# Tuning a nanobody against a plasmid stabilization protein

The target is a plasmid stabilization protein from Verrucomicrobiaceae, or possibly one domain of it: MLPAVFHQEAIQELEEAVVWYAERSPRVAARFQEAIEAGVRSAQEHPERHAFLRQTGKRAVRLDRYPYLIVYEQHPGHIWINAIAHEKRHPDYWLGREL

The starting binder is a nanobody, numbered sequentially along its chain: QVQLVESGGGLVQAGGSLRLSCAVSGRTLNFPTMGWFRQAPGKEREFVAGILLLGGKTYVADSAKGRFTISRDNAKNSVYLQMDSLKPEDTALYYCAASPIWLPELISDPELYEYWGQGTQVTVSS

Folding the sequences together gives this model.
């Protein structure tokens, strides 16, 4: 299983999303965190199985019940988590992210 | 720069309690993985407790289970280790550590961690 390396801003986006859901329901926020964890795990175990996001050269895990994407790249020896992005946001803001 | 600064160590009698704090500052303030390690004189550095951002799961070494609790305060960019029922064998230099890597299976492996504090001494007298 590959280690997952997070961009600092992806961590921030996750925390912001969790806060947004928790303001509506703490139980929904907990399930959202579990969905993110499962999505990251899926990308770690099977990094090649998720579709490429448009023509960005990056892959995304789409969450079933939440309008969020886990945007990542596969590198030798790890996956790079670029963003925890709301699916309605334009991808341009995370395309330039580097480790 | 990322800096981890531990505090809260000291001298305590067996059966007592201490609360260690780790304040994170610098360019990166949030890490998916944070942990506490300790090193007693003449021993290897060993895992004490760890916490994951995703899911909020915590892990405590067998030697500390039921006695130590790790927690996090995102608003203060801090991680805490509550140590209860302290024993003389808990005497060690305690280090806070952080990793940009999420890989729960290796949370106890010091090689997972990129950033380390300078440590805070805990001394438990009998």
């Amino acid at each position: 299983m590959l280690p997952a390396v997070f961009h600092q801003e992806a961590i921030q986006e996750l925390e912001e999303a969790v806060v947004w859901y928790a303001e509506r329901s703490p139980r929904v926020a907990a399930r959202f965190q579990e969905a993110i964890e499962a999505g990251v795990r899926s990308a770690q175990e099977h990094p090649e199985r998720h579709a490429f996001l448009r023509q960005t050269g990056k892959r995304a895990v789409r969450l079933d019940r939440y309008p969020y994407l886990i945007v990542y790249e596969q590198h030798p020896g790890h996956i790079w988590i670029n963003a925890i992005a709301h699916e309605k946001r334009h991808p341009d803001y995370w395309l330039g992210r580097e480790l | 720069q990322v800096q981890l600064v531990e505090s809260g160590g000291g001298l305590v009698q067996a059966g007592g309690s201490l609360r260690l704090s780790c304040a994170v500052s610098g360019r990166t303030l949030n890490f998916p993985t944070m942990g506490w390690f300790r090193q007693a004189p003449g021993k290897e550095r060993e895992f004490v407790a760890g916490i994951l951002l995703l899911g909020g799961k915590t892990y405590v070494a067998d030697s500390a289970k039921g006695r130590f609790t790790i927690s996090r305060d995102n608003a203060k960019n801090s991680v805490y280790l509550q140590m209860d029922s302290l024993k003389p064998e808990d005497t060690a230099l305690y280090y806070c550590a952080a990793s940009p890597i999420w890989l729960p299976e290796l949370i106890s492996d010091p090689e997972l961690y990129e950033y380390w504090g300078q440590g805070t001494q805990v001394t438990v007298s009998s």

Every structure and outcome here is computed by a structural model, so the effects are plausible predictions that no measurement has confirmed.

## 1. What happens with the binder swaps Leu54 to Glu and Glu105 to Asp?

The mutant is predicted to bind far worse, and the starting design remains the incumbent. In that design, Leu54 in CDR2 rests against the target's Leu14, while Glu105 in CDR3 forms a salt bridge with the target's Arg41. The mutant cannot be placed reliably, so its contacts are unknown. A charge beside a hydrophobic residue could be costly, as could an acid too short to reach Arg41, but the paired swaps cannot be judged separately.

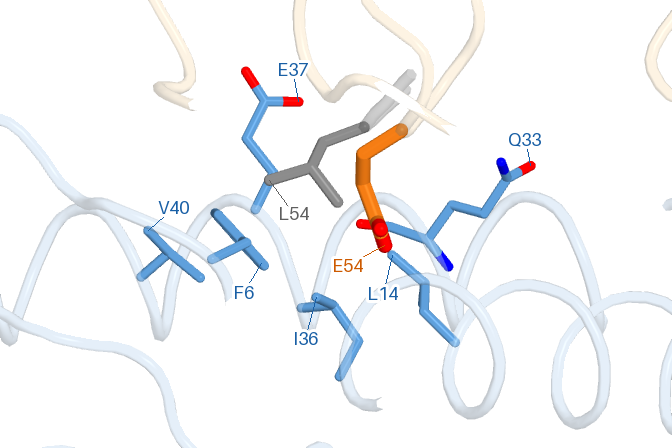
Leu54 to Glu, laid onto the earlier pose near the target's Leu14, Ile36 and Glu37, with the old side chain gray, the new one orange and target residues blue. Here and below, any dashes link polar atoms that lie close in one sampled model; the text goes by what most predictions agree on, which may be fewer bonds.

## 2. How does the binder respond to Leu103 to Phe?

The modelled interface is essentially unchanged, so the incumbent stays. Like leucine, phenylalanine at this CDR3 position lies against Met1 and Pro3 in the target's N-terminal loop. Elsewhere, the binder's Leu54 picks up the target's Ile36, while the binder's Ile101 loses Pro3. This patch seems to accept either hydrophobic side chain.

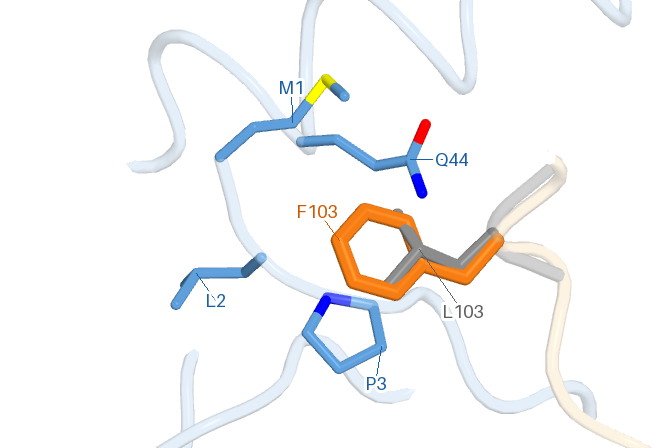
Leu103 to Phe, beside the target's Met1, Leu2 and Pro3.

## 3. What does Glu105 to Phe do to the binder?

Predicted binding is far worse, and the swap is dropped. Glutamate offers a negative charge to the target's Arg41, which a neutral ring cannot do. The model finds no dependable pose for this mutant, suggesting that the salt bridge helps hold CDR3 in place.

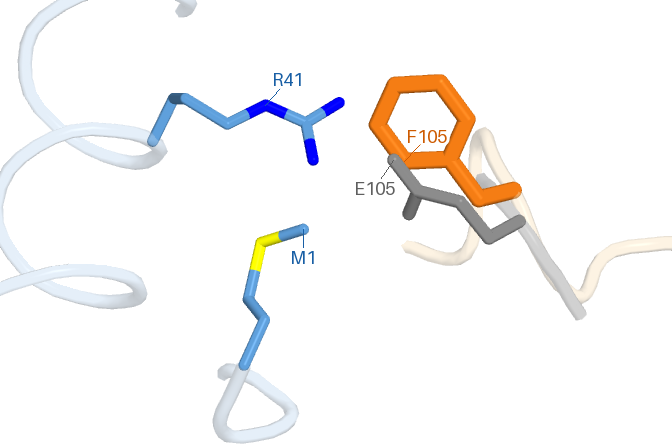
Glu105 to Phe, laid onto the earlier pose near the target's Met1 and Arg41.

## 4. How does the binder fare with Trp102 to Ile and Leu103 to Phe?

The modelled interface deteriorates sharply, leaving the incumbent in place. Trp102 in CDR3 normally touches the target's Phe6 on a strand and Glu37, Val40, Arg41 and Gln44 on a helix. Its backbone also hydrogen-bonds to the backbone of Ala4 and to Gln44. The mutant has no trustworthy pose. Since Leu103 to Phe was neutral alone, the likely cause is isoleucine, which is too small to cover the same surface as tryptophan.

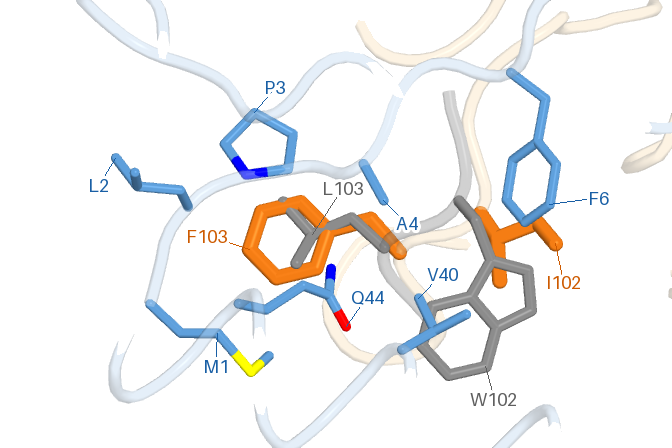
Trp102 to Ile and Leu103 to Phe, with the target's Pro3, Ala4, Phe6, Val40 and Gln44.

## 5. What follows from Pro32 to Val in the binder?

This mutant is predicted to bind worse and is set aside. Pro32 in CDR1 leans on the target's Phe6. Valine keeps that contact and adds the target's Ile11, so the contacts do not explain the loss. Proline restricts the backbone, and the loop may depend on that stiffness.

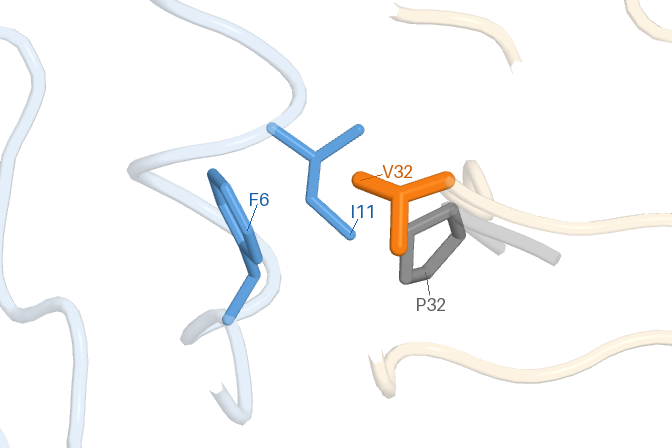
Pro32 to Val, next to the target's Phe6 and Ile11.

## 6. What is the effect of Leu54 to Ile in the binder?

The modelled interface improves, and this mutant becomes the incumbent. Where leucine meets only the target's Leu14, isoleucine also reaches Ile36 and Glu37. The backbone of the binder's neighboring Gly55 gains a hydrogen bond to the target's Gln33. The two side chains are equal in size, so the gain probably comes from a hydrophobic shape that fits these helices more closely.

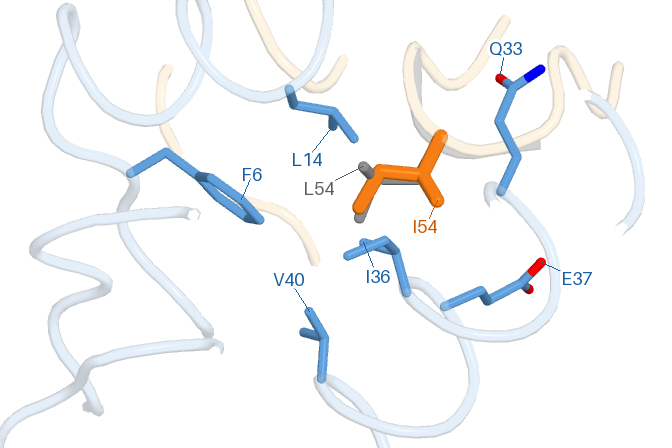
Leu54 to Ile, among the target's Leu14, Gln33, Ile36 and Glu37.

## 7. What comes of the binder swaps Ile101 to Phe and Trp102 to Ile?

The pair is predicted to bind far worse, so neither swap is kept. In CDR3, Phe101 spreads from the target's Pro3 onto Met1 and Leu2. Ile102 stays on the helix but gives up tryptophan's contacts with the target's Ala4, Phe6 and Gln44.

The whole binder shifts. Its Pro100 loses a backbone hydrogen bond to the target's Phe6, which pairs with the binder's Asn30 instead, and Gly55 lets go of the target's Gln33. This fits a role for Trp102 as an anchor, though Phe101 may share the blame.

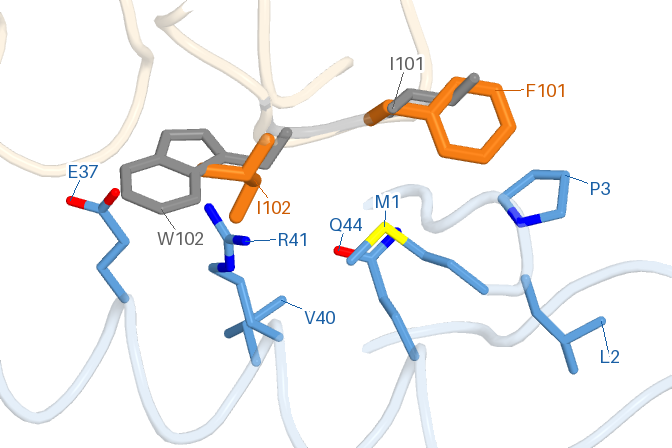
Trp102 to Ile and Ile101 to Phe, with the old binder laid onto the new pose near the target's Met1, Pro3, Val40 and Arg41.

## 8. Where do Phe31 to Leu and Gly55 to Ala take the binder?

The modelled interface deteriorates greatly, and the incumbent stands. Position 31 in CDR1 only grazes the target's Ile11 with either side chain. Ala55 touches the target's Gln33 but lacks glycine's backbone hydrogen bond to it, and the bond between the binder's Pro100 and the target's Phe6 also goes. Phe31 may support the binder's own loops, although either swap could be responsible.

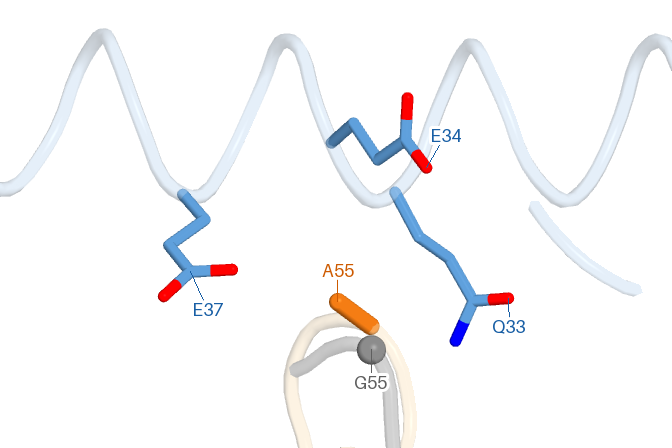
Gly55 to Ala, near the target's Gln33, Glu34 and Glu37.

## 9. How does Ile54 to Phe affect the binder?

The mutant is predicted to bind better and takes over as incumbent. Phenylalanine retains the contacts with the target's Leu14, Ile36 and Glu37 and extends to Phe6. The binder's Leu53 trades the target's Glu15 for Phe6, while Arg27 and Thr28 in CDR1 engage the target's Gln8. The larger ring probably fills this mostly hydrophobic hollow more completely.

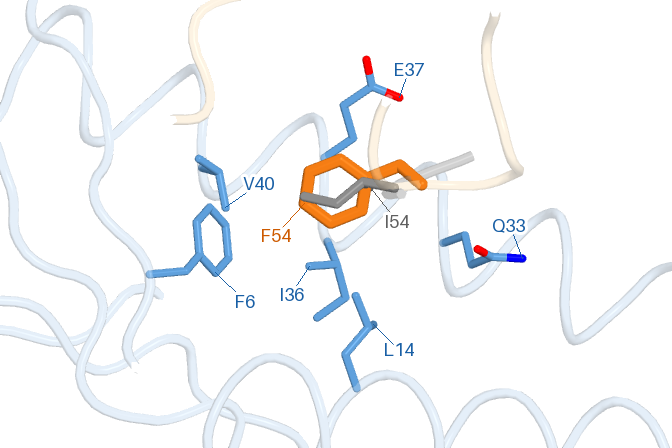
Ile54 to Phe, among the target's Phe6, Leu14, Ile36 and Glu37.

## 10. What do Gly55 to Gln and Leu103 to Phe do to the binder?

Together they improve the modelled interface, and both pass into the new incumbent. Gln55 keeps the backbone hydrogen bond to the target's Gln33. Its long polar side chain also lies along Ala30 and Gln33 and hydrogen-bonds to the backbone of Ala30. Phe103 covers the target's Met1 and Pro3, where leucine in the previous incumbent reaches only Pro3. The binder's Phe54, meanwhile, slips off the target's Phe6.

The earlier neutral result for Phe103 hints that Gln55 matters more, but that was in a different background, and Gln55 is never tested alone.

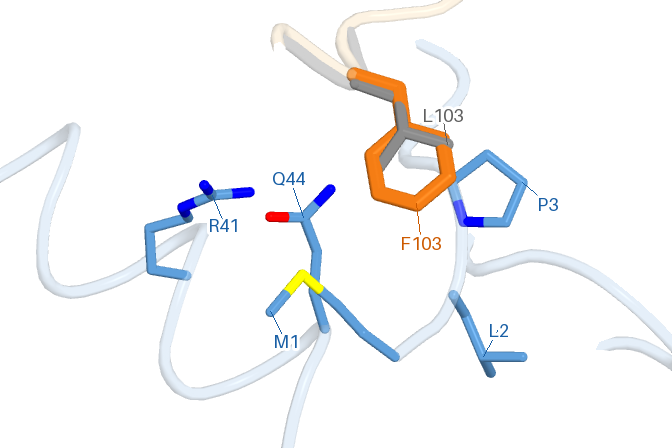
Leu103 to Phe, with the target's Met1, Pro3 and Gln44.

## 11. What changes with Thr28 to Val and Leu29 to Val in the binder?

Predicted binding holds steady, and the incumbent is retained. In CDR1, Val28 sits against the target's Gln8 as threonine does, suggesting that the hydroxyl is dispensable. Val29 makes a backbone hydrogen bond to Gln8, which leucine only brushes, but the binder's Leu53 loses the target's Ile11. These small changes may cancel.

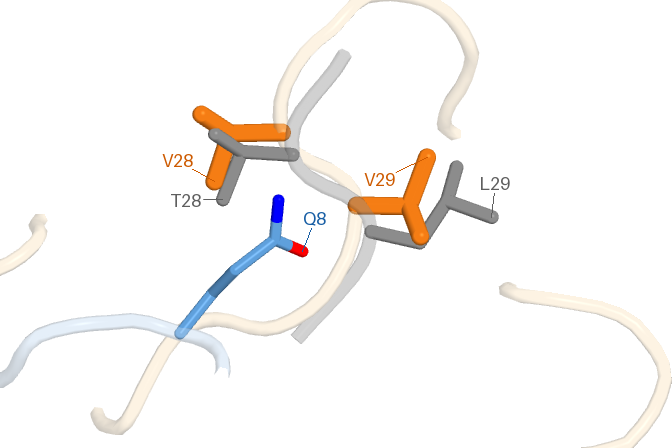
Thr28 to Val and Leu29 to Val, beside the target's Gln8.

## 12. How do Phe31 to Val and Ile101 to Phe play out in the binder?

This mutant is predicted to bind much worse and is discarded. Val31, like phenylalanine, hardly meets the target's Ile11, and Phe101 adds the target's Val5 to the existing Pro3 contact. CDR1 loosens, however: Arg27 and Thr28 lose the target's Gln8, and Pro32 loses Ile11. Phe31 may brace that loop, but each swap has appeared in another poor pair, so neither can be singled out.

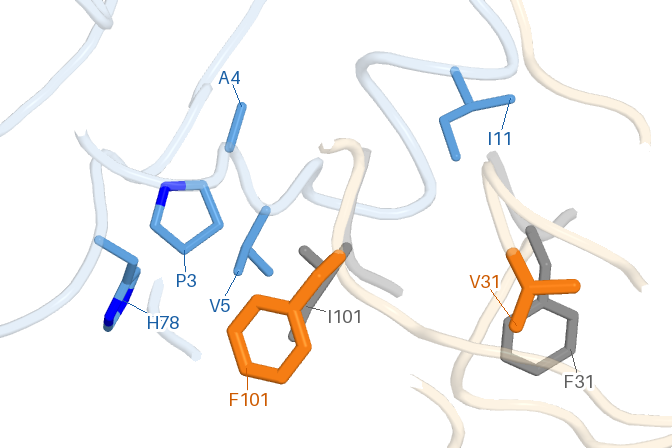
Ile101 to Phe and Phe31 to Val, with the target's Pro3, Val5 and Ile11.

## 13. What results from the binder swaps Phe103 to Thr and Glu105 to Asp?

The modelled interface deteriorates severely, and the incumbent carries on. Small, polar Thr103 leaves the target's Met1 and scarcely reaches Pro3. Asp105 keeps the negative charge yet finds no stable partner, probably because it is one carbon too short for the target's Arg41. Both losses could contribute.

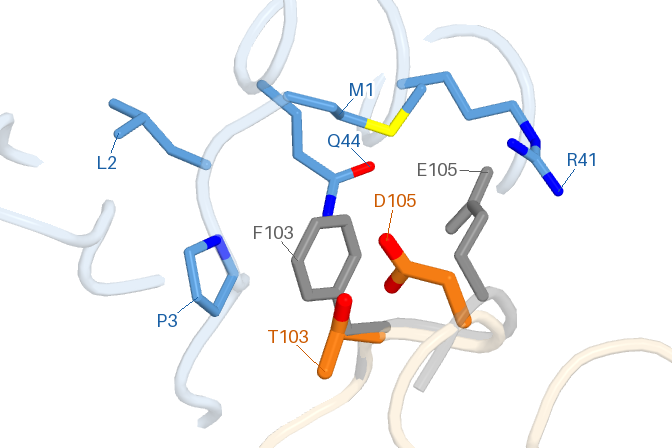
Phe103 to Thr and Glu105 to Asp, near the target's Met1, Pro3 and Arg41.

## 14. What happens with Glu105 to Val in the binder?

A far worse interface is predicted, so glutamate stays. Valine cannot form the salt bridge with the target's Arg41, and the model settles on no reliable pose. Small and large hydrophobic residues have now both fared poorly here as single swaps, which points to the missing charge more than to size.

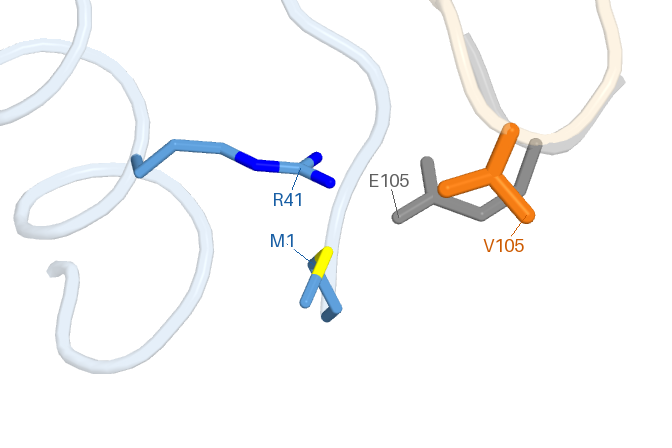
Glu105 to Val, laid onto the earlier pose near the target's Met1 and Arg41.

## 15. How does the binder take Lys57 to Tyr and Phe103 to Glu?

It is predicted to bind far worse, and both swaps are dropped. In CDR2, Tyr57 replaces lysine's salt bridge to the target's Glu37 with hydrogen bonds to Glu37 and Arg41. Glu103 abandons the target's Met1 and only skims Pro3. The binder's Ile101 also loses Pro3, and Trp102 loses its hydrogen bond to the target's Gln44. A charged side chain probably suits this nonpolar patch poorly, though the lost salt bridge may also count.

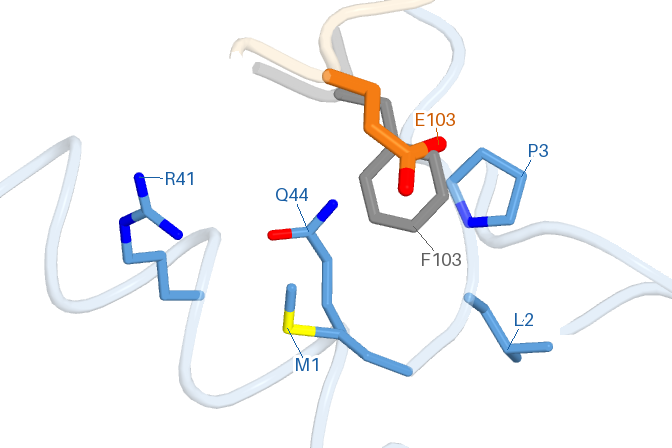
Phe103 to Glu, near the target's Met1, Pro3 and Arg41.

## 16. What does Asn30 to Asp mean for the binder?

The modelled interface is much the same, and the incumbent keeps its place. Both side chains at this CDR1 position touch the target's Ile11. Aspartate adds a hydrogen bond to the target's Gln12 but brings a negative charge close to Glu15, and the repulsion plausibly offsets the gain.

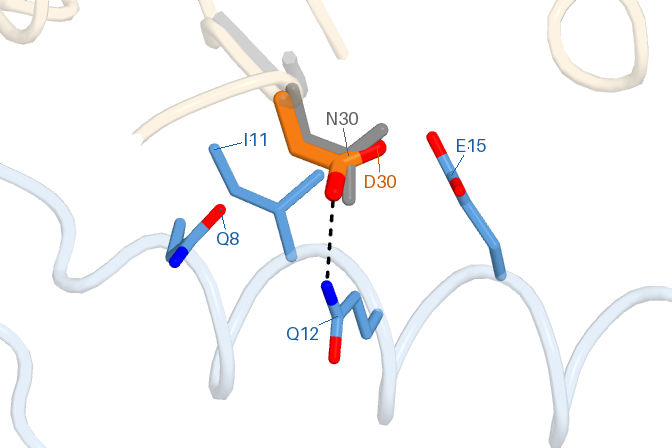
Asn30 to Asp, with the target's Ile11, Gln12 and Glu15.

## What this target wants from a binder

The best design is the mutant from step 10. It carries Leu54 to Phe, Gly55 to Gln and Leu103 to Phe, and is predicted to bind far better than the start, with a confidently modelled interface.

Its sequence is: QVQLVESGGGLVQAGGSLRLSCAVSGRTLNFPTMGWFRQAPGKEREFVAGILLFQGKTYVADSAKGRFTISRDNAKNSVYLQMDSLKPEDTALYYCAASPIWFPELISDPELYEYWGQGTQVTVSS

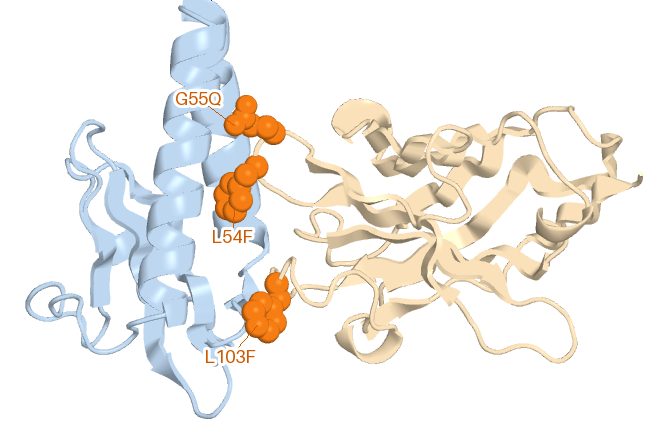
The whole final complex, with the target pale blue, the binder pale orange and the side chains that differ from the start as orange spheres.

In CDR3, the predictions favor Trp102 spanning the target's strand and helix, with backbone hydrogen bonds from the binder's Pro100 and Trp102 to the target's Phe6 and Ala4. They favor glutamate at 105, with the charge and reach to meet the target's Arg41, and leucine or phenylalanine at 103 over the target's Met1 and Pro3.

In CDR2, they favor a large hydrophobic residue at 54, with phenylalanine the best of those tried, against the target's Leu14 and Ile36. The best design also has Gln55 along the target's Ala30 and Gln33, and Lys57 paired with the target's Glu37, although neither is tested in isolation. In CDR1, Pro32 is preferred to valine, while positions 28 to 30 tolerate the conservative swaps tried.

The predictions argue against shrinking Trp102, replacing Glu105, or putting polar or charged residues on the hydrophobic patches at 54 and 103. Smaller residues at 31 and phenylalanine at 101 also warrant caution. Much of this evidence comes from paired swaps, so the case is firmest for keeping Glu105 and Pro32 and for an aromatic ring at 54.